Researcher: The surface this nanobody covers on its target, adenylate kinase isoenzyme 6 homolog, is a mixed one: acidic stretches of helix, a greasy strand edge, and loops between them. The enzyme family moves phosphate groups between nucleotides. These are the two chains at the outset.

Target sequence: MGGPNILITGTPGTGKTTLAELVASMTGLRHINVGQWVKDKELHQGWDQEHQSFIIDEDKVVDELEPLLGEGGNVVDHHGCDFFPERWFQLVVVLQTDNTELWGRLERRGYPEAKVKENVEAEIFMVVAEEASDSYKPEIVKYLRSDKVEEVEANAEWIAEWVAANS

Starting nanobody sequence: QVQLVEYGGGSVQAGGYLRLSCVASGSISRFNFLGWYRQAPGKERELVASITSRSGINYADSVKGRFTISRDNAKNTVYLQMNSLKPEDTAVYYCAAIRLDVGLNWYWGQGTQVTVSS

Folding the sequences together gives this model.
Amino acid sequence: MGGPNILITGTPGTGKTTLAELVASMTGLRHINVGQWVKDKELHQGWDQEHQSFIIDEDKVVDELEPLLGEGGNVVDHHGCDFFPERWFQLVVVLQTDNTELWGRLERRGYPEAKVKENVEAEIFMVVAEEASDSYKPEIVKYLRSDKVEEVEANAEWIAEWVAANS
Amino acid sequence: QVQLVEYGGGSVQAGGYLRLSCVASGSISRFNFLGWYRQAPGKERELVASITSRSGINYADSVKGRFTISRDNAKNTVYLQMNSLKPEDTAVYYCAAIRLDVGLNWYWGQGTQVTVSS
């Protein structure tokens, strides 16, 4: 059997991909970056001209991932989570980042100020965190701080211990 | 293309009621978050009420017990029932949506005026 499936979610800039990569390296789980898969495998419904990005085809994503999630042993990283079958995941990690720190990270990525503001507002209003709490049983949802590098390392260690205990 | 259009604004006396609606149209059939924001003259835009795709609801403290958010997915419409209106509720009310795609994308309506006179 392939072991557990984990979802790592959070607002853009909270460090989902970095944490997922570290977890994968420590545990041997397969890292699935949903945003990258949408682009690489064309799992989209077309282009959003206003936002200059692809519109995810959620049914295609679910169809593409189902065989892998059925095998187990995956760490999936994405900032949305309400369209995944609930049965896929045994742990859902929601990353949260201090507003000032998140602002700085997004600026350093080169985001226009309007986009930085929009993402920070989504974090302030807990859009992603509330979606996760509405989509999954509370006993599998864990909220972790992701303000500093030391927290990313500690979070990865906690997840790796969880994986060892639940394999 | 996505468009959000608000309806139902207007003027009422204090203690009155209004029902706002926001109709979404375009290529996107689902949003992860739908909400109502308001902006009074000289003030920052603030969240009034929100509903998630799984029907999780949140209200600003100032409107709890007076306002009710709901949605009709078949009509791509979100509603705000506003009861016991106060002059302090006077603002432009905006519909907003978030879609969690490859990016986190906000969509905004143009706003509808609500005026509550004493």
């Amino acid at each position: 059997m392939g072991g557990p499936n984990i979802l790592i979610t959070g607002t853009p800039g909270t460090g989902k991909t970095t944490l997922a990569e570290l977890v994968a390296s420590m545990t041997g789980l397969r890292h699935i970056n949903v945003g990258q898969w949408v682009k690489d495998k064309e799992l989209h419904q077309g282009w959003d001209q206003e936002h200059q990005s692809f519109i995810i085809d959620e049914d295609k994503v679910v169809d593409e991932l189902e065989p892998l999630l059925g095998e187990g042993g995956n760490v999936v990283d994405h900032h949305g989570c309400d369209f995944f079958p609930e049965r896929w995941f045994q742990l859902v990690v929601v990353l949260q980042t201090d507003n000032t720190e998140l602002w700085g990270r997004l600026e350093r990525r080169g985001y226009p100020e309007a986009k930085v503001k929009e993402n920070v507002e989504a974090e302030i209003f807990m859009v992603v965190a509330e979606e996760a709490s509405d989509s999954y049983k509370p006993e599998i949802v864990k909220y972790l701080r992701s303000d500093k590098v030391e927290e990313v390392e500690a979070n990865a260690e906690w997840i790796a211990e969880w994986v060892a205990a639940n394999s | 293309q996505v468009q959000l259009v608000e309806y139902g604004g207007g003027s009422v006396q204090a203690g009155g009621y209004l029902r706002l609606s926001c109709v979404a149209s375009g290529s996107i059939s689902r949003f992860n978050f739908l909400g109502w924001y308001r902006q009074a003259p000289g003030k920052e835009r603030e969240l009034v009420a929100s509903i998630t795709s799984r029907s999780g609801i949140n209200y600003a403290d100032s409107v709890k017990g007076r306002f009710t958010i709901s949605r009709d997915n078949a009509k791509n419409t979100v509603y705000l029932q506003m009861n016991s209106l106060k002059p302090e509720d006077t603002a432009v009310y905006y519909c907003a949506a978030i879609r969690l795609d490859v990016g986190l994308n906000w969509y905004w309506g143009q706003g509808t005026q609500v005026t509550v006179s004493s």

Modeller: Residues are counted straight along each chain, not by an antibody numbering scheme. Everything said here about structure or binding comes from computation, and none of it has been measured.

In the starting model, the target offers three kinds of ground. Its helices carry Glu58, Glu118, Glu121, Glu130, Glu131 and Asp134, with Phe125 and Val127 as greasy points among them. Its strand supplies Phe54, Ile55 and Ile56. Its loops add His51, His79 and Asp82. The binder's Arg30, in CDR1, forms salt bridges with the target's Glu58 and Asp82, while its long CDR3 covers the strand and reaches the helices through Trp106. This design is the first baseline.

Researcher: Start in CDR2, with Gly56 to Ala and Asn58 to His together. What happens?

Modeller: The pair is predicted to diminish binding severely, so the baseline stays. In the baseline, both residues sit at the rim: Gly56 only grazes the target's Asp134, and Asn58 only grazes Glu130. The variant has no reliable modelled placement, so there are no new contacts to compare. Such light contacts don't explain so large a drop, and the two mutations can't be separated.

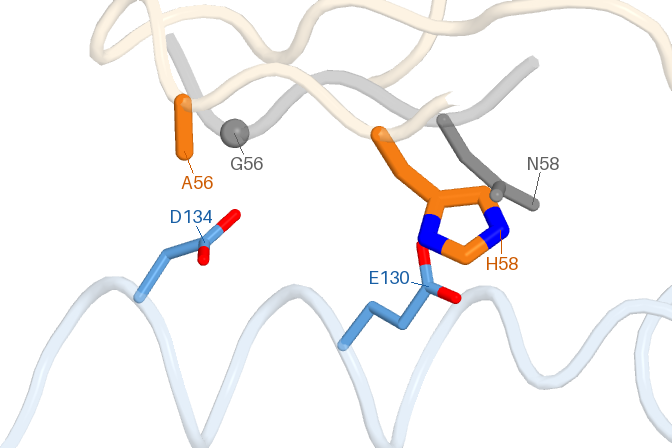
Gly56 to Ala and Asn58 to His near the target's Glu130 and Asp134, with the old side chains in gray, the new ones in orange and the target's residues in blue. Only one of the repeated predictions is pictured each time, with dashes for its possible hydrogen bonds; the discussion ignores those that don't recur across predictions.

Researcher: Now CDR3, with Trp106 to Asn.

Modeller: This variant is predicted to impair binding, and the baseline is unchanged. Trp106 packs against the target's Glu118, Glu121, Ala122 and Phe125, hydrogen-bonds to the backbone of Glu118, and uses its own backbone to hydrogen-bond to His51. Asn106 keeps the Glu118 contacts and gains a hydrogen bond to Glu121, but loses the bond to His51 and the packing on Ala122 and Phe125. A small polar side chain probably can't replace the broad aromatic surface.

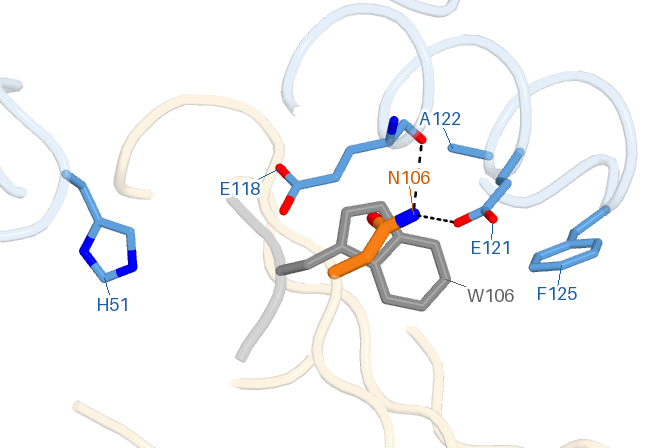
Trp106 to Asn beside the target's His51, Glu118, Glu121, Ala122 and Phe125.

Researcher: In CDR1, Ile28 to Leu looks like a modest swap.

Modeller: It is predicted to impair binding greatly, so the baseline holds. Ile28 packs on the target's Ile55 in the baseline, and the model can't place the variant dependably. Leucine is just as greasy and about the same size, so the contacts don't explain the result.

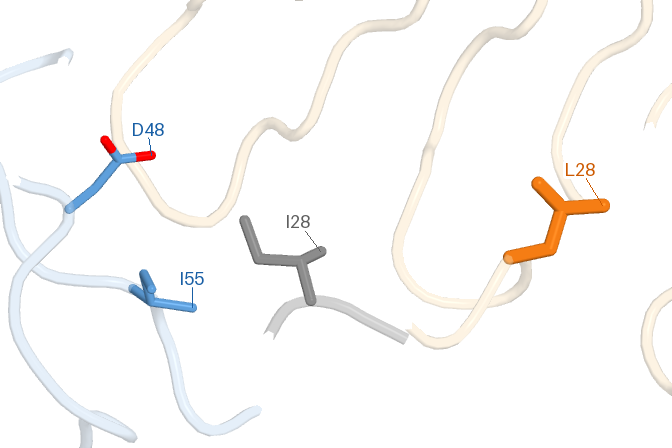
Ile28 to Leu near the target's Asp48 and Ile55, with the variant laid onto the earlier design's pose.

Researcher: Back in CDR3, take Asp101 to Asn with Gly103 to Thr.

Modeller: Together they are predicted to improve binding, and this variant becomes the new baseline. Asp101 packs on the target's Ile55, hydrogen-bonds to the backbone of Ile56, and makes a backbone hydrogen bond to His79. Asn101 keeps all of that and adds a hydrogen bond to the backbone of Phe54. Gly103 merely brushes His79, whereas Thr103 hydrogen-bonds to Ser53. The extra polar contacts along the strand likely help, though the pair doesn't show which mutation matters more.

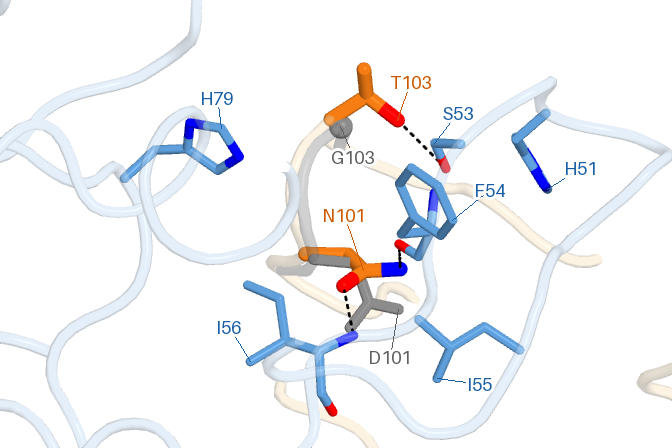
Asp101 to Asn and Gly103 to Thr along the target's Ser53, Phe54, Ile55, Ile56 and His79, with His51 also drawn.

Researcher: From that baseline, what about three CDR3 mutations at once: Ile98 to Tyr, Asn105 to Val and Tyr107 to Trp?

Modeller: The trio is predicted to diminish binding sharply, and the baseline remains. There, Ile98 packs on the target's Val127, Asn105 packs on His51, and Tyr107 packs on His51 while hydrogen-bonding to Asp48. No dependable placement emerges for the variant. Valine can't offer asparagine's polar side chain, but nothing here isolates that or either of the other changes as the cause.

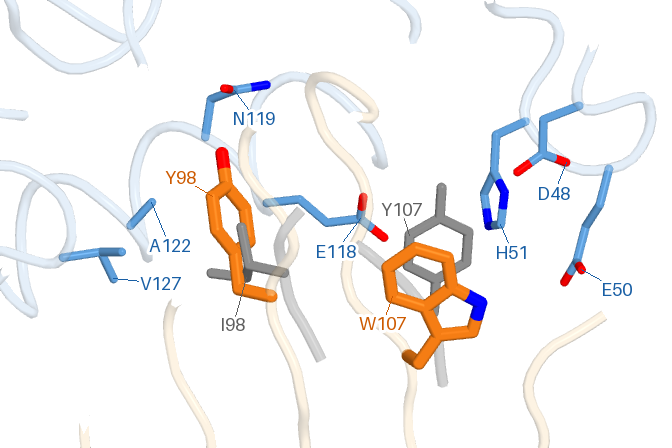
Ile98 to Tyr and Tyr107 to Trp, with the target's Asp48, His51, Ala122 and Val127 among the residues drawn.

Researcher: And Leu104 to Arg, also in CDR3?

Modeller: It is predicted to impair binding heavily, leaving the baseline as it is. Leu104 packs on the target's Pro12 and Ala122, a small greasy contact. The variant has no pose worth reading. A likely reason is that a long, charged arginine suits that nonpolar spot poorly.

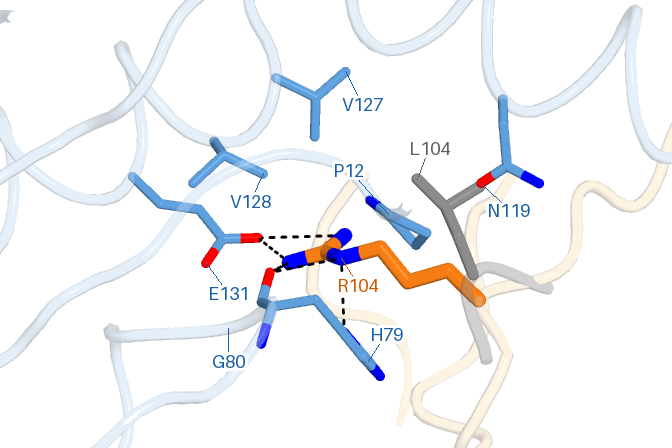
Leu104 to Arg, with the target's Pro12, His79, Gly80 and Val127 among the residues drawn.

Researcher: Next, Arg54 to Tyr in CDR2 along with Asn105 to Asp in CDR3.

Modeller: This variant is predicted to leave binding about where it was, so the baseline is kept. Arg54 hydrogen-bonds to the backbone of the target's Asp82 and packs on Asp134 and Ser135. Tyr54 hydrogen-bonds to Asp82 and packs on it and on Asp134. Asp105 still packs on His51 but comes close to Asp48, another negative charge. Elsewhere, Thr103 gains packing on Ser53, while Ile28 loses Ile55, Arg30 loses its salt bridge with Asp82, and Thr52 loses its hydrogen bond to Asp134. Gains and losses may offset each other, but the pair doesn't reveal each mutation's share.

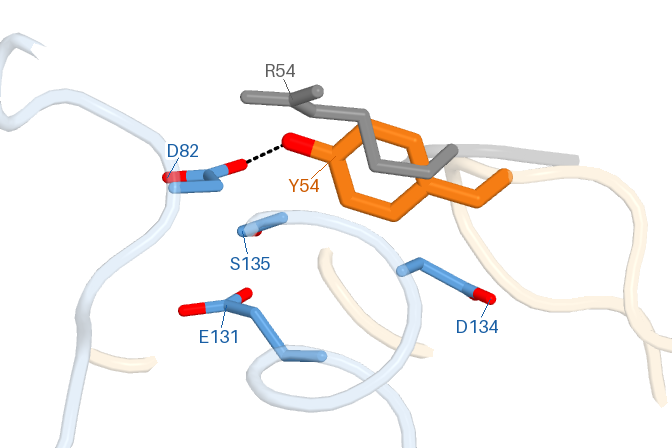
Arg54 to Tyr near the target's Asp82, Glu131, Asp134 and Ser135.

Researcher: Consider another CDR3 trio: Ile98 to Tyr, Leu100 to Ile and Tyr107 to Glu.

Modeller: Binding is predicted to be strongly diminished, and the baseline stands. In it, Ile98 packs on the target's Val127, Leu100 packs on His79, Gly80 and Val128, and Tyr107 contacts Asp48 and His51. The variant can't be positioned with any assurance. Glu107 would bring a negative charge to the neighborhood of Asp48, a plausible problem, but the three changes remain entangled.

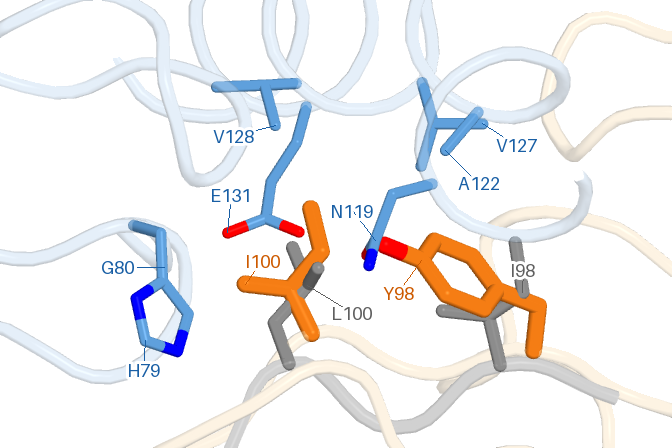
Ile98 to Tyr and Leu100 to Ile, with the target's His79, Gly80, Val127 and Val128 among the residues drawn.

Researcher: Position 103 again, this time alone: Thr103 to Leu.

Modeller: The mutation is predicted to impair binding, so Thr103 stays in the baseline. Thr103 hydrogen-bonds to the target's Ser53; Leu103 packs on Ser53 without that bond. Farther off, Ile28 loses its packing on Ile55, and Arg30 loses both salt bridges, to Glu58 and Asp82. Leucine's side chain can't hydrogen-bond, which probably accounts for part of the decline.

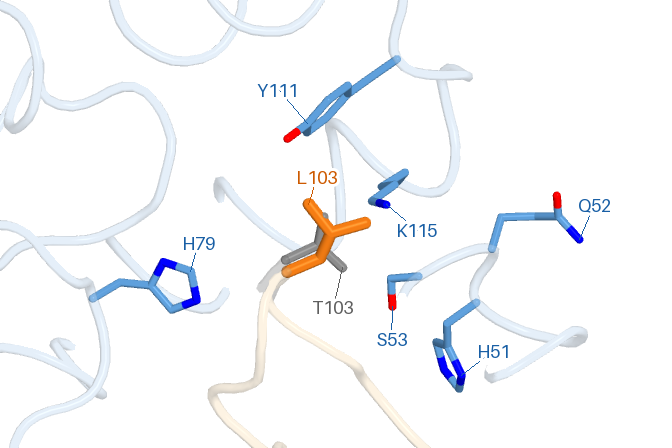
Thr103 to Leu, with the target's His51, Ser53, His79 and Lys115 among the residues drawn.

Researcher: In CDR1, how does Phe33 to Trp fare?

Modeller: It is predicted to boost binding, and Trp33 enters the baseline. Both side chains pack on the target's Val127. The listed gains lie elsewhere: Tyr37 now packs on Glu121 and hydrogen-bonds to it, and Asn58 hydrogen-bonds to Glu130. Tryptophan's larger aromatic surface may suit this greasy spot, though the direct contact looks much the same.

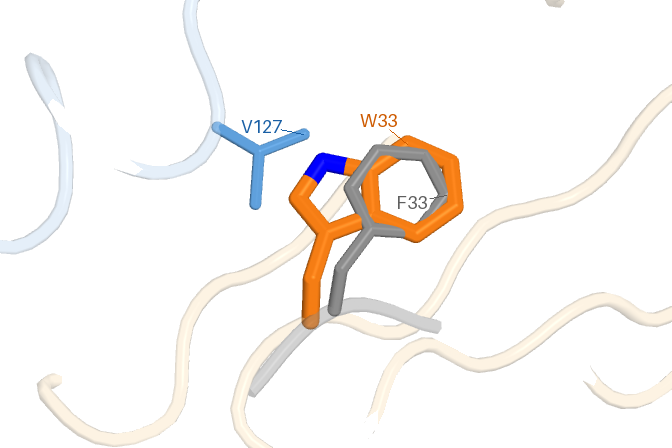
Phe33 to Trp facing the target's Val127.

Researcher: Then Tyr107 to Gln, near the end of CDR3.

Modeller: That is predicted to diminish binding, and the baseline doesn't move. Tyr107 packs on the target's Asp48 and His51 and hydrogen-bonds to Asp48. Gln107 keeps only a faint contact with His51. Trp106 gains packing on Phe125, but Arg30 loses its salt bridges with Glu58 and Asp82, and Tyr37 loses its hydrogen bond to Glu121. Glutamine is polar but lacks the aromatic ring, a likely part of the loss.

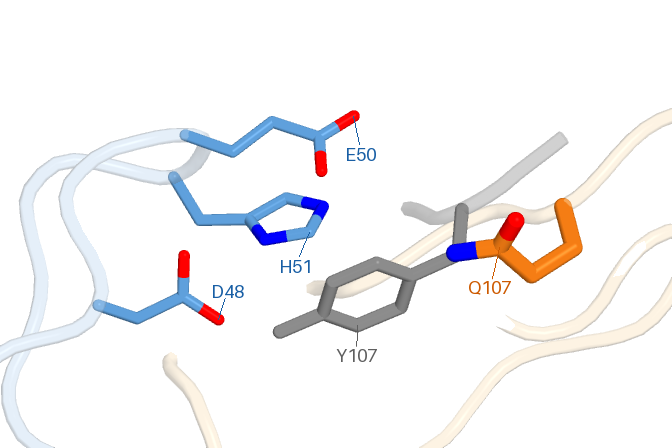
Tyr107 to Gln near the target's Asp48, Glu50 and His51.

Researcher: Now one mutation in each CDR: Trp33 back to Phe, Thr52 to Ile, and Val102 to Leu.

Modeller: The combination is predicted to improve binding, and it becomes the baseline. Phe33 packs on the target's Phe125 as well as Val127. Thr52 had a hydrogen bond to Asp134; Ile52 gives that up and packs on Phe125, Val127 and Glu130. Val102 touched Val38 and Ile56, while Leu102 packs on Gly35, Val38, Lys39, Phe54 and Ile56.

Around them, Ser53 exchanges its hydrogen bond to Asp82 for bonds to Glu131 and Asp134, and also packs on Glu131. Tyr37 loses packing on Phe125, and Arg54 loses its bond to the backbone of Asp82. More greasy contact is the likely benefit, but no single mutation can claim it.

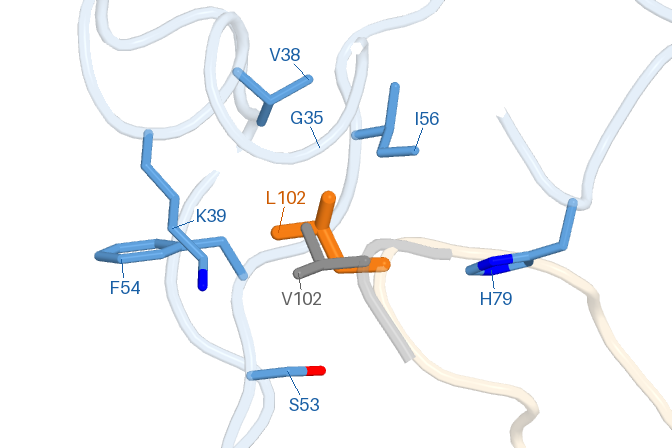
Val102 to Leu among the target's Gly35, Val38, Lys39, Phe54 and Ile56, with Ser53 and His79 also drawn.

Researcher: Against this baseline, take Phe33 to Ala, Ile98 to Thr and Leu102 to Ile.

Modeller: The three are predicted to impair binding severely, so none is adopted. Phe33 packs on the target's Phe125 and Val127, Ile98 has only slight contact with Ala122 and Val127, and Leu102 has its broad greasy contact with the helix and strand. The modelled variant has no trustworthy position. Alanine offers far less surface than phenylalanine, which may contribute, but the trio can't be untangled.

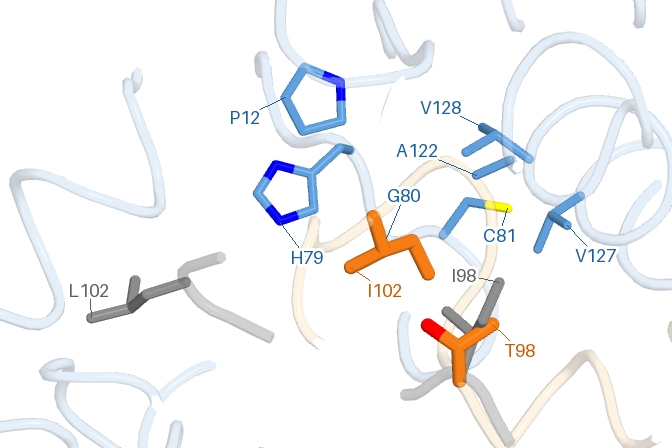
Ile98 to Thr and Leu102 to Ile, with the variant laid onto the earlier design's pose and the target's His79, Gly80, Ala122 and Val127 among the residues drawn.

Researcher: What about Phe33 to Tyr with Arg54 to Phe?

Modeller: Together they are predicted to diminish binding by a wide margin, and the baseline is retained. Tyr33 still packs on the target's Val127 but no longer on Phe125. Arg54 packs on Asp134, hydrogen-bonds to its backbone, and makes a further hydrogen bond to it through its own backbone; Phe54 scarcely meets Asp134.

Some contacts appear, including Ile28 with Ile55, Arg99 with the backbone of Ile56, and Asn101 with the backbone of Phe54. Others go: Tyr37 with Glu121, Ile52 with Phe125, and Ser53's packing on Glu131. Swapping a positive side chain for a greasy one beside an acidic residue is a plausible cost, though the change at position 33 clouds the reading.

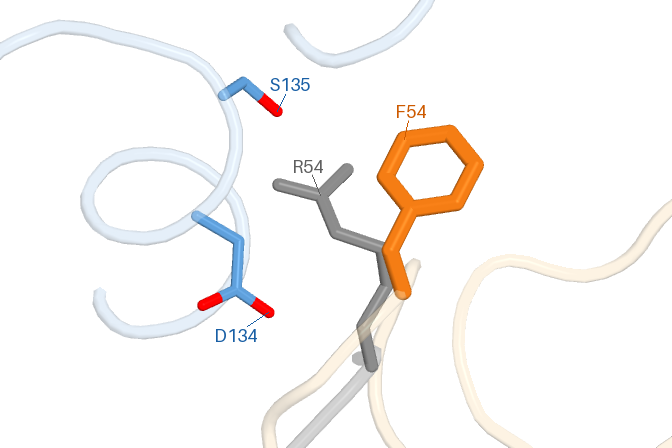
Arg54 to Phe beside the target's Asp134 and Ser135.

Researcher: Another three together: Arg30 to Pro in CDR1, with Leu100 to Ile and Leu102 to Ile in CDR3.

Modeller: This variant is predicted to impair binding very strongly, and the baseline persists. Arg30 bridges the target's Glu58 and Asp82, and Pro30 finds no lasting contact. Ile100 keeps His79 but loses Gly80 and Val128. Ile102 keeps Val38, Phe54 and Ile56, loses Gly35 and Lys39, and gains a backbone hydrogen bond to His79. Trp108 also gains a hydrogen bond to Glu118, while Ile52 loses Val127. Proline has no charge to pair with the acidic residues, a probable contributor, but its share isn't isolated.

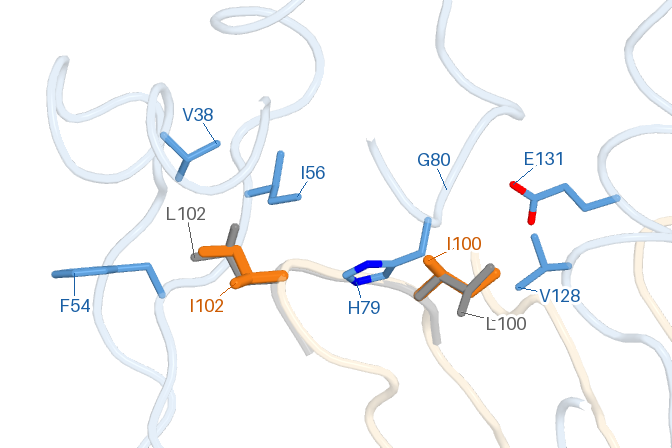
Leu100 to Ile and Leu102 to Ile, with the target's Val38, Phe54, Ile56, His79, Gly80 and Val128 among the residues drawn.

Researcher: And Leu102 to Thr by itself?

Modeller: Binding is predicted to be impaired, so Leu102 remains in the baseline. Thr102 still packs on the target's Val38, Phe54 and Ile56 and gains a hydrogen bond to the backbone of Phe54, but it loses Gly35 and Lys39. Arg30 also loses its salt bridge with Asp82. The smaller, more polar side chain probably gives up useful greasy contact that one hydrogen bond doesn't repay.

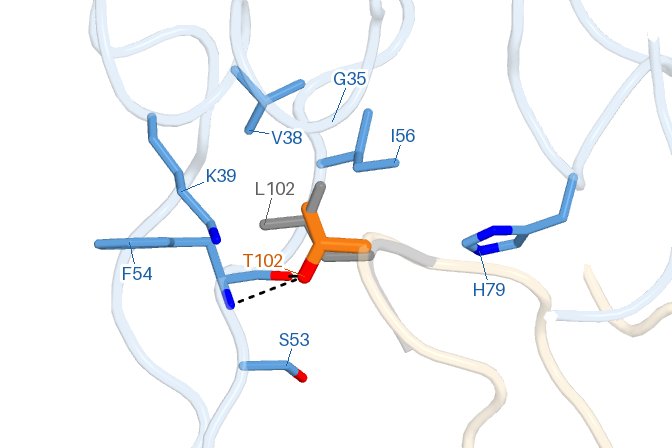
Leu102 to Thr near the target's Gly35, Val38, Lys39, Phe54 and Ile56, with Ser53 and His79 also drawn.

Researcher: In CDR2, try Ser53 to Gly.

Modeller: The mutation is predicted to diminish binding, and the baseline keeps its serine. Ser53 packs on the target's Glu130, Glu131 and Asp134 and hydrogen-bonds to the last two. Gly53 retains only a trace of contact with Asp134. Asn32 and Ile98 gain packing on Val127, and Leu102 gains a backbone hydrogen bond to His79, but Ile52 loses Val127 and Ser55 loses its hydrogen bond to Asp134. Glycine has no side chain to offer the acidic helix, which likely explains much of the drop.

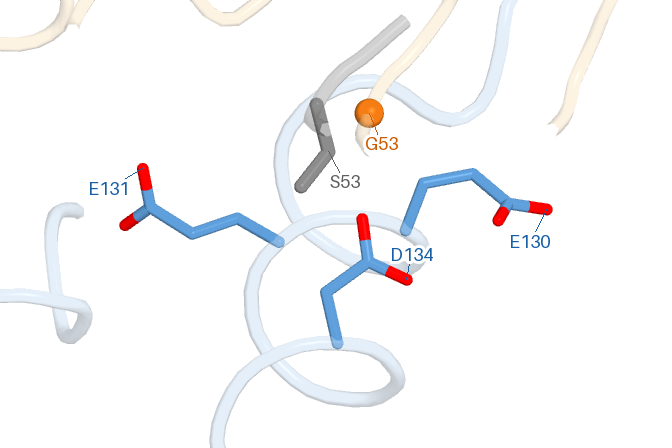
Ser53 to Gly beside the target's Glu130, Glu131 and Asp134.

Researcher: Finally for CDR2, Ile52 to Phe.

Modeller: It is predicted to impair binding drastically, so Ile52 stays. Phe52 still packs on the target's Val127 and Glu130 but loses Phe125. Phe33 also loses Phe125, Tyr37 loses its hydrogen bond to Glu121, and Ser53 loses its bond to Glu131. Against that, Ile28 packs on Ile55, Tyr37 packs on Phe125, and Ser53 bonds to Asp82. The bulkier ring may fit less well, but these mixed changes don't account for the size of the fall.

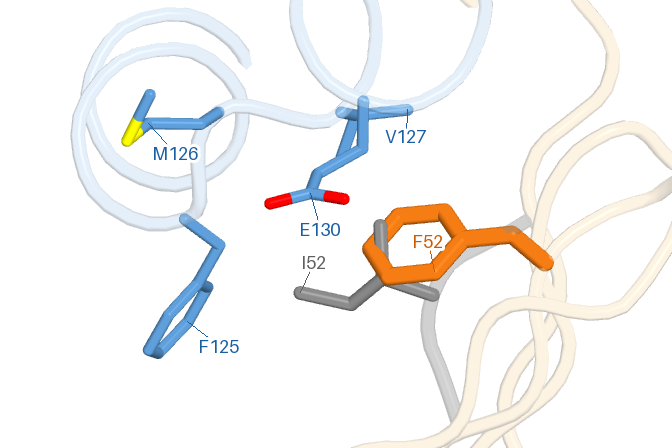
Ile52 to Phe near the target's Phe125, Met126, Val127 and Glu130.

Researcher: Which design stands at the end?

Modeller: The baseline set by the variant with Phe33, Ile52 and Leu102 is the overall best. Relative to the start, it carries Thr52 to Ile, Asp101 to Asn, Val102 to Leu and Gly103 to Thr, and its predicted gain in binding is large.

Final nanobody sequence: QVQLVEYGGGSVQAGGYLRLSCVASGSISRFNFLGWYRQAPGKERELVASIISRSGINYADSVKGRFTISRDNAKNTVYLQMNSLKPEDTAVYYCAAIRLNLTLNWYWGQGTQVTVSS

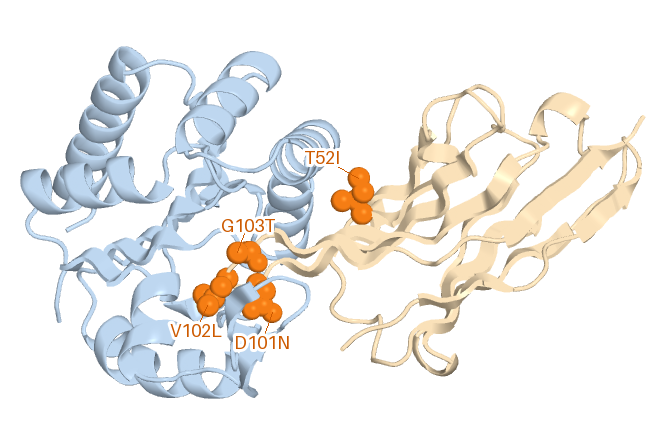
The whole final complex, with the target in pale blue, the binder in pale orange, and the side chains that differ from the start as orange spheres.

Researcher: What, then, does this target want from a binder?

Modeller: The predictions favor greasy side chains against its greasy patches. Leucine at position 102 suits the ground around Val38, Phe54 and Ile56, and threonine there is predicted to be worse. Leucine at 104 suits Pro12 and Ala122, where arginine is heavily disfavored. Isoleucine at 52 works beside Phe125 and Val127, although it arrived with other mutations; phenylalanine there fares far worse. At 33, phenylalanine and tryptophan both appear in improved designs, while alanine and tyrosine appear only in failed combinations.

Aromatic residues are favored at 106, against the helix around Glu118 and Glu121, and at 107, beside His51. Asparagine at 106 and glutamine at 107 are each predicted to weaken binding.

The acidic helix and the loop at Asp82 call for hydrogen-bonding or positive side chains. Serine at 53 is supported by the loss seen with glycine. Arginine at 30 makes salt bridges with Glu58 and Asp82, but its replacement was tried only alongside other mutations. Arginine at 54 is less clear-cut: tyrosine was tolerated in one pair, and phenylalanine was part of a poor one.

Along the strand, asparagine at 101 and threonine at 103 came in together, and only the threonine has separate support, since leucine there does worse. What to avoid, then, is charge in the greasy pocket at 104, loss of the aromatic rings at 106 and 107, and loss of the serine at 53. Even conservative swaps deserve caution: Ile28 to Leu is predicted to be very costly for reasons the contacts don't show.